# Mutations in a minibinder designed against a VOC domain-containing protein

The target was a VOC domain-containing protein from a Dehalococcoidia bacterium.

Target sequence: MSEASMRGPVLILITEDITRAIEYYRDTLGFELANAKPEDDPTWCLLKRDDVRIMFLGQHEHGDEEDGHNHDDEGQDHQHAPGVNSLYFYPDNVDALWDQLKDKIEVEVPLQDMDYGMREFTIRDPNGYALNFGTPNGG

Starting binder sequence: SLPMRVAVKQLSPNQIFINISRGKKEVPFLLVSPDAKKLKKFHNSGDFQKLLDMLKDYAKQYL

Folding the sequences together gives this model.
Amino acid sequence: MSEASMRGPVLILITEDITRAIEYYRDTLGFELANAKPEDDPTWCLLKRDDVRIMFLGQHEHGDEEDGHNHDDEGQDHQHAPGVNSLYFYPDNVDALWDQLKDKIEVEVPLQDMDYGMREFTIRDPNGYALNFGTPNGG
Amino acid sequence: SLPMRVAVKQLSPNQIFINISRGKKEVPFLLVSPDAKKLKKFHNSGDFQKLLDMLKDYAKQYL
């Protein structure tokens, strides 16, 4: 069988909660935790699944810069969802992946055939990143 | 020995491309943040240089 191998960039994603990110990607999305430094309270980690490499970098501005203020410029609920960026992944079997994940995740777009030729679904991770999973639907 | 090179390019307010290379080999990274203001602060901080140093160490296994 031909090997479909790609080398994309290693993604570095910023998170407010690196432990939650590790747990979600490892325990829900099936990634392997390959590294975390420092080991007992990581400020970054590397997660791998097949050829996909994701580093999470924790936001670590607390305490030592006296940032306990909240300015009056939060006209909105601060809880605006982060993660306007979309990431695209290419599973070798998108239907099987959907069946594994659909009851464990926040679905943004359910699995369907898109008019641009992809069979695809989209989820929202706890950090607010949109993760798209698709494969060409055979043209 | 060939020199290790680091290239940094701001692609958008939310994305910075970082490429670490030696000769013909390269390891590309894409730094993504949902908050452009926080990314700008991070990019201007010493923590960005710490990130670059860490990425260089990671990239050595492929270069």

All structures and all effects on binding reported here came from computation, and none was measured experimentally.

## Step 1: N14→H

The N14→H variant showed essentially unchanged predicted binding. The starting binder could not be placed on the target with confidence, so its loop residue N14 had no reliable contacts for comparison. The new histidine lay against target V84, but this brought no clear advantage, and the starting sequence remained the baseline.

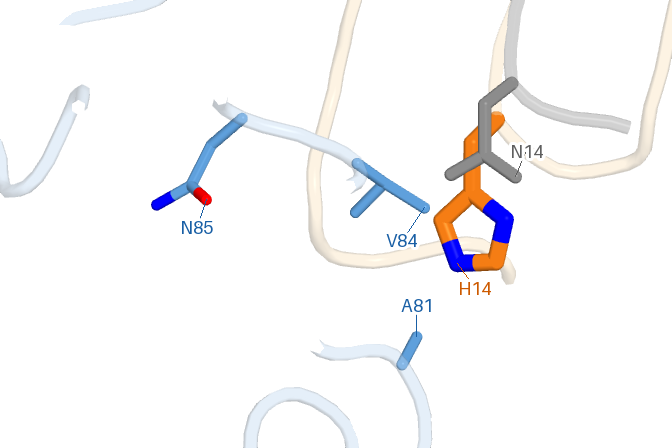
The N14→H site near target A81, V84 and N85, with the old side chain in gray, the new one in orange and target residues in blue. Only one of the repeated predictions is pictured each time, with dashes for its possible hydrogen bonds; some don't hold up in repeat predictions, and the text doesn't count them.

## Step 2: P34→N

Modelling of P34→N indicated greatly improved binding to the target. Where the baseline had lacked a dependable pose, the new loop asparagine donated a hydrogen bond to the backbone of target N127 and rested against target Y129. Proline has no hydrogen-bond donor and restricts the backbone, so both the amide and the added freedom may have helped the loop settle. This variant became the baseline.

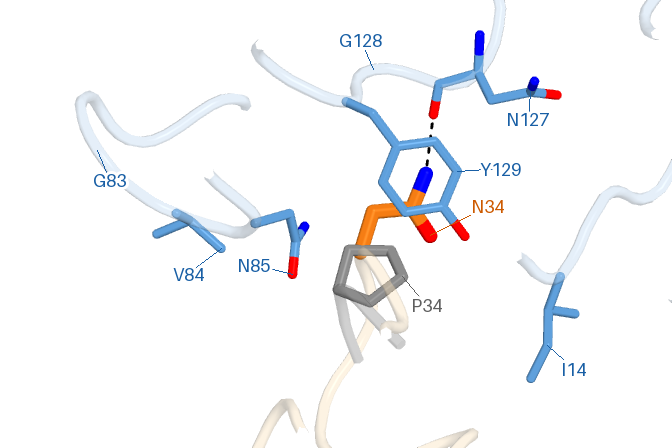
The P34→N site with target N85, N127, G128 and Y129.

## Step 3: F29→Q

F29→Q left the design a much weaker binder in the prediction. F29, in the binder's third strand, had packed against target V10 and I12, whereas the glutamine variant had no reliable placement. A polar amide was probably a poor substitute for an aromatic ring on these aliphatic side chains. F29 was retained.

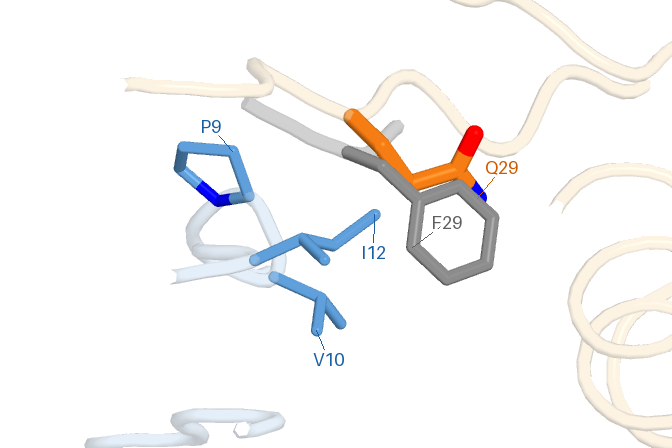
The F29→Q site beside target P9, V10 and I12.

## Step 4: P28→T/F29→K

The P28→T/F29→K variant showed far poorer predicted binding and was discarded. Binder P28 had lain against target P9 and formed a backbone hydrogen bond with V10, next to the hydrophobic contacts of F29. The double mutant could not be docked confidently. A charge on this nonpolar patch was a plausible cause, although the loss of the proline could also have contributed.

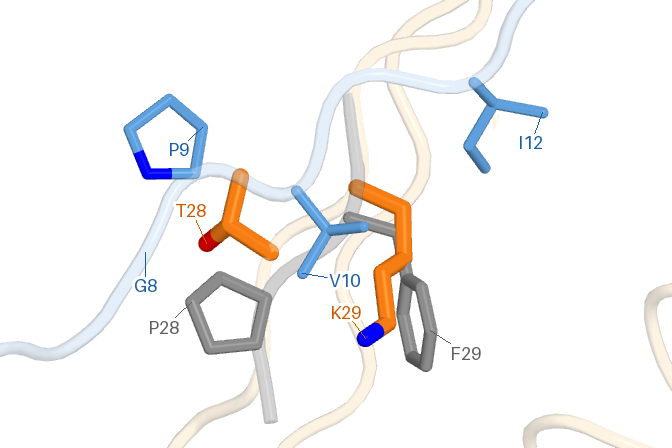
The P28→T/F29→K sites alongside target G8, P9, V10 and I12.

## Step 5: F29→Y

For F29→Y, the model indicated impaired binding. Tyrosine preserved the packing on target V10 and I12, and binder N14 gained a contact with target V84, so the contacts did not explain the decline. The added hydroxyl may have been awkward to accommodate in nonpolar surroundings. The baseline kept phenylalanine.

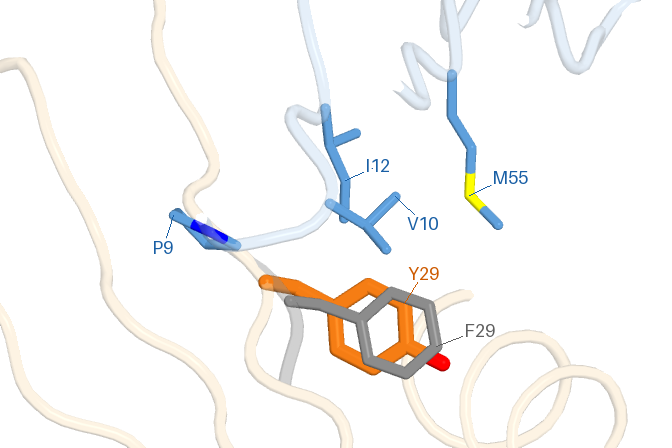
The F29→Y site with target P9, V10, I12 and M55.

## Step 6: N34→S

N34→S was predicted to leave the design a much weaker binder. The asparagine had linked the binder's loop to the target's N127 backbone and Y129 ring, and with serine the pose became uncertain. Serine also frees the backbone and can form hydrogen bonds, which suggested that the benefit of asparagine depended on the reach and shape of its amide. N34 stayed.

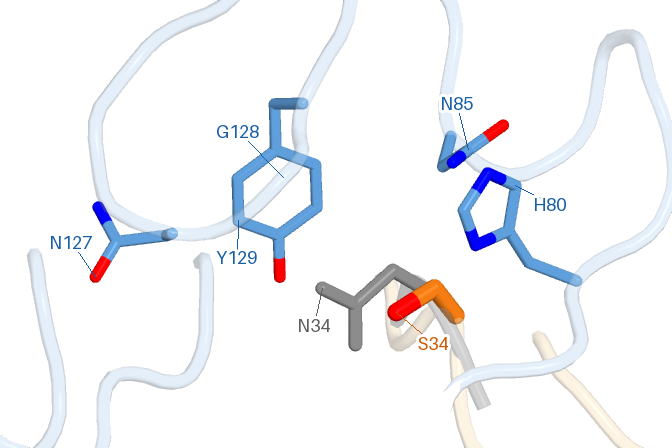
The N34→S site near target N85, N127, G128 and Y129.

## Step 7: S33→H

The S33→H variant showed poorer computed binding. Binder S33, in the loop after the third strand, had only grazed target I14, N85 and Y129. Histidine packed against I14 and formed a hydrogen bond through its backbone to N85. These apparent gains did not account for the result, though the ring may have been too bulky for the loop. Serine was kept.

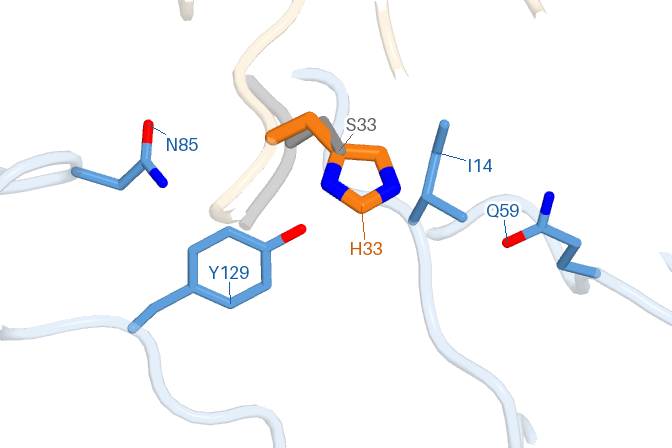
The S33→H site with target I14, Q59, N85 and Y129.

## Step 8: F29→W/K37→R

Modelling of F29→W/K37→R indicated severely impaired binding. Binder F29 had covered target V10 and I12, while K37, in the first helix, had made no persistent target contact. No credible pose remained after the mutations. An oversized indole at position 29 seemed the likelier cause, but neither mutation was examined alone, and neither was carried forward.

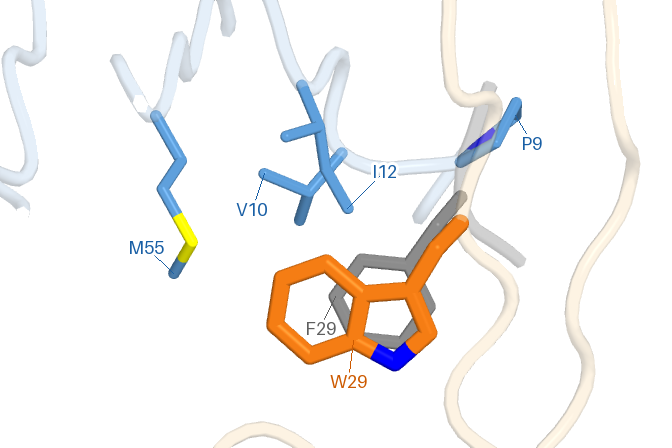
The F29→W site beside target P9, V10, I12 and M55.

## Step 9: L31→R

L31→R left the design a far weaker binder according to the model. L31 lay on the same face of the binder's third strand as F29 and packed against target I12 and I14. With arginine, the complex was no longer predicted with confidence. The isoleucines offer a charged group no compensation for shedding water, which probably made the exchange costly. Leucine was retained.

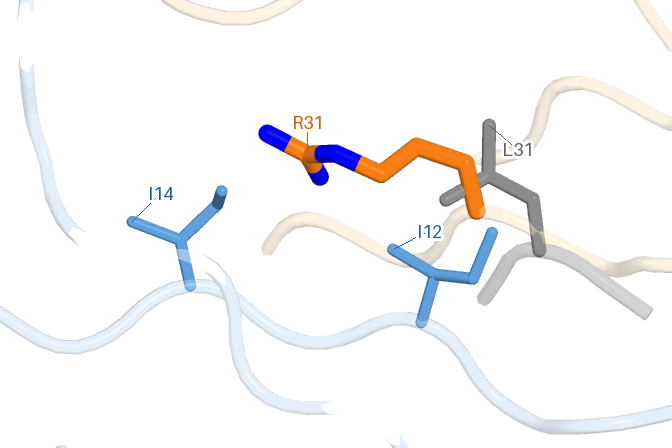
The L31→R site facing target I12 and I14.

## Step 10: L31→A/Y58→H

The L31→A/Y58→H variant showed much poorer predicted binding. In the baseline, binder L31 had contacted target I12 and I14, and Y58, in the second helix, had contacted target L46 and M55. The variant had no dependable binding mode. Both mutations reduced the nonpolar surface available for packing, but their contributions could not be separated. The baseline was unchanged.

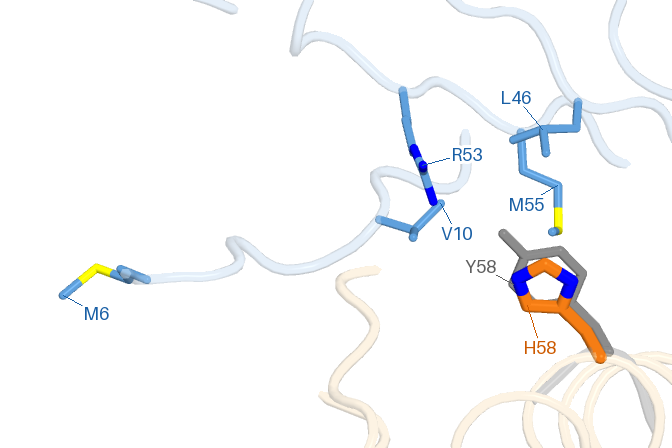
The Y58→H site with target V10, L46, R53 and M55.

## Step 11: F29→I/L30→K

For F29→I/L30→K, the model indicated greatly impaired binding, and the pair was dropped. Binder L30 had packed against target P9 and L11, while its backbone paired with V10 and I12, the residues covered by F29. The mutant could not be positioned reliably. Replacing a flat ring with a branched side chain, or a leucine with a charge, could each have unsettled the strand.

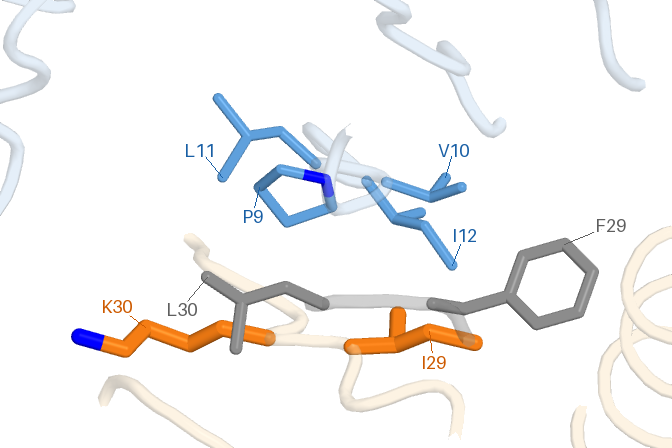
The F29→I/L30→K sites along target P9, V10, L11 and I12.

## Step 12: L31→Q

L31→Q was expected to leave the design a much weaker binder. The leucine's packing on target I12 and I14 gave way to an uncertain pose, as it had with arginine. Because glutamine is neutral and close to leucine in size, the position appeared to need hydrophobic character, beyond the mere absence of charge. L31 remained in the baseline.

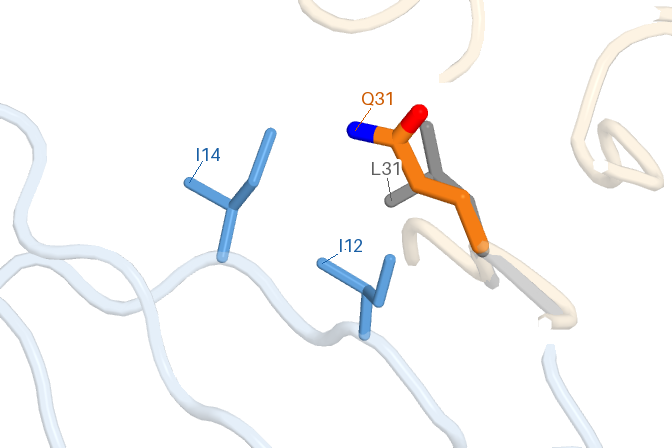
The L31→Q site facing target I12 and I14.

## Step 13: L30→Q

The L30→Q variant showed poorer predicted binding. Glutamine maintained the backbone hydrogen bonds to target V10 and I12 and still touched P9, but it lost the leucine's contact with target L11. The surviving strand pairing suggested that this face of the binder's strand tolerated polarity better than the face bearing F29 and L31. Leucine was nevertheless preferred and kept.

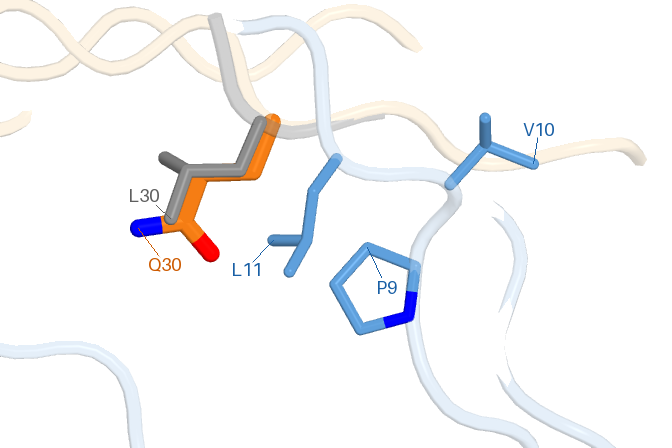
The L30→Q site near target P9, V10 and L11.

## Step 14: Y58→D

Modelling of Y58→D indicated impaired binding. The tyrosine had packed against target L46 and M55, whereas aspartate kept only M55 and formed a salt bridge with target R53. Binder Y62 also gained packing and a hydrogen bond with R53. These interactions, probably partly exposed to water, apparently did not make up for the missing ring. Y58 was retained.

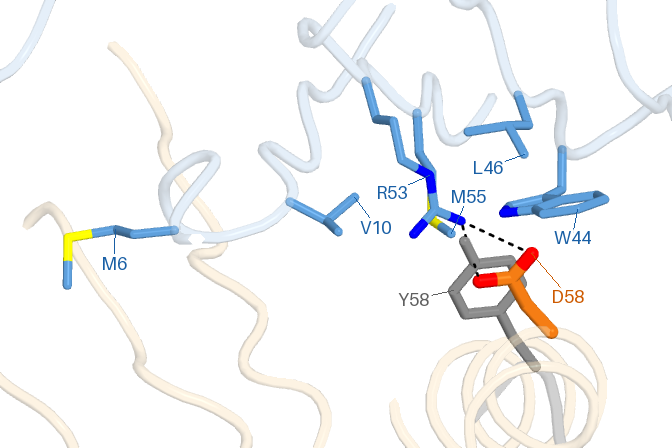
The Y58→D site with target W44, L46, R53 and M55.

## Step 15: K9→E

K9→E left the design a stronger binder in the prediction. Neither lysine nor glutamate at this position in the binder's first strand made a lasting target contact, so direct interactions did not explain the gain. The charge reversal may have favored the fold of the lysine-rich binder or altered long-range electrostatics. The variant, carrying E9 and N34, became the baseline.

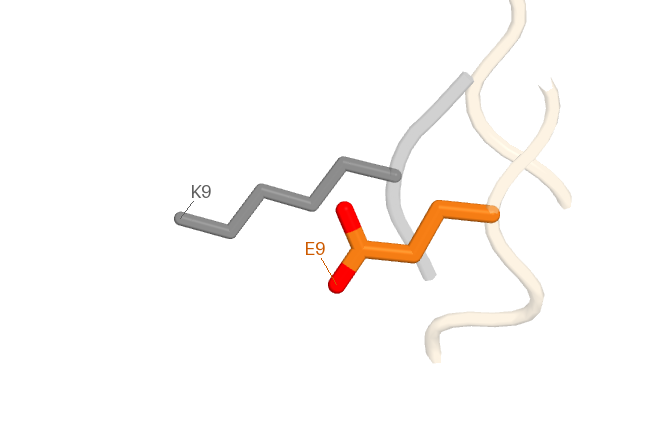
The K9→E site, with no target residue close enough to be drawn.

## Step 16: L30→W

The L30→W variant showed poorer computed binding. Like glutamine, tryptophan preserved the backbone pairing with target V10 and I12 and the contact with P9, but no longer packed on L11. Since a polar and a large aromatic side chain lost the same contact, leucine's advantage probably lay in its fit against target L11. The baseline kept L30.

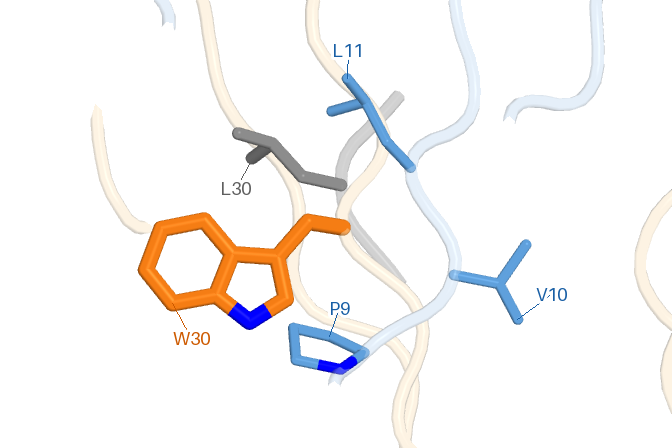
The L30→W site near target P9, V10 and L11.

## Step 17: S12→T/D47→E

For S12→T/D47→E, the model indicated improved binding. Position 12, in the binder's first strand, and position 47, in its second helix, had no persistent target contacts before or after. Elsewhere, binder V32 gained a backbone hydrogen bond with target I14 and packing against N85 and Y129. Threonine suits strands and glutamate suits helices, so a steadier fold may have extended the pairing, although neither mutation could be credited alone. Both were carried forward.

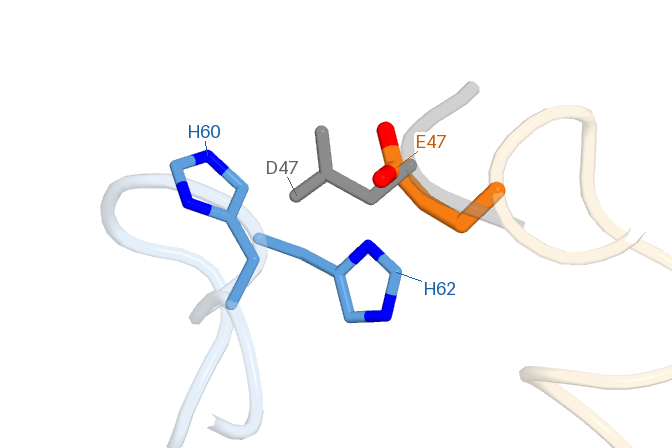
The D47→E site with target H60 and H62.

## The final design and what the target favored

The best design combined K9→E/S12→T/P34→N/D47→E. It had a confidently modelled interface and was predicted to bind far better than the starting sequence.

Final binder sequence: SLPMRVAVEQLTPNQIFINISRGKKEVPFLLVSNDAKKLKKFHNSGEFQKLLDMLKDYAKQYL

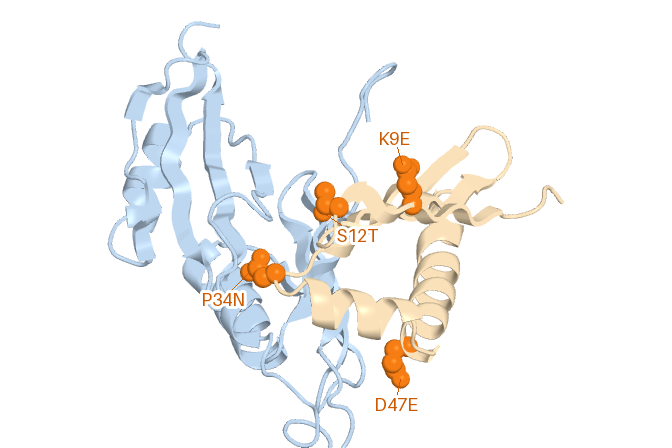
The final complex, with the target in pale blue, the binder in pale orange and side chains that differ from the start as orange spheres.

The predictions favored a binder strand, residues 28 to 32, paired through its backbone with target V10, I12 and I14. On one face, F29 and L31 supplied aromatic and aliphatic cover for those residues. On the other, P28 and L30 met target P9, L30 reached L11, and V32 packed against L13, N85 and Y129.

In the following loop, the models preferred serine over histidine at position 33 and asparagine at 34. In the final complex, binder N34 hydrogen-bonded to target N85 and the G128 backbone while resting on Y129. Binder S33 and Q15 also hydrogen-bonded to N85, and N14 touched target V84.

The binder's helices added mainly hydrophobic contacts: F42 and L51 with target L57, M54 with W44, L55 with I12 and M55, and Y58 with M55. Binder K38 formed a salt bridge with target E16. Of these positions, only 58 was varied, and tyrosine was preferred.

The predictions disfavored polar or charged side chains at binder positions 29 to 31, even an added hydroxyl at 29, as well as tryptophan at 30, proline or serine at 34, and trading the ring at 58 for a salt bridge. They favored preserving the closely fitted hydrophobic strand and its asparagine anchor, with further gains coming from positions outside the direct interface.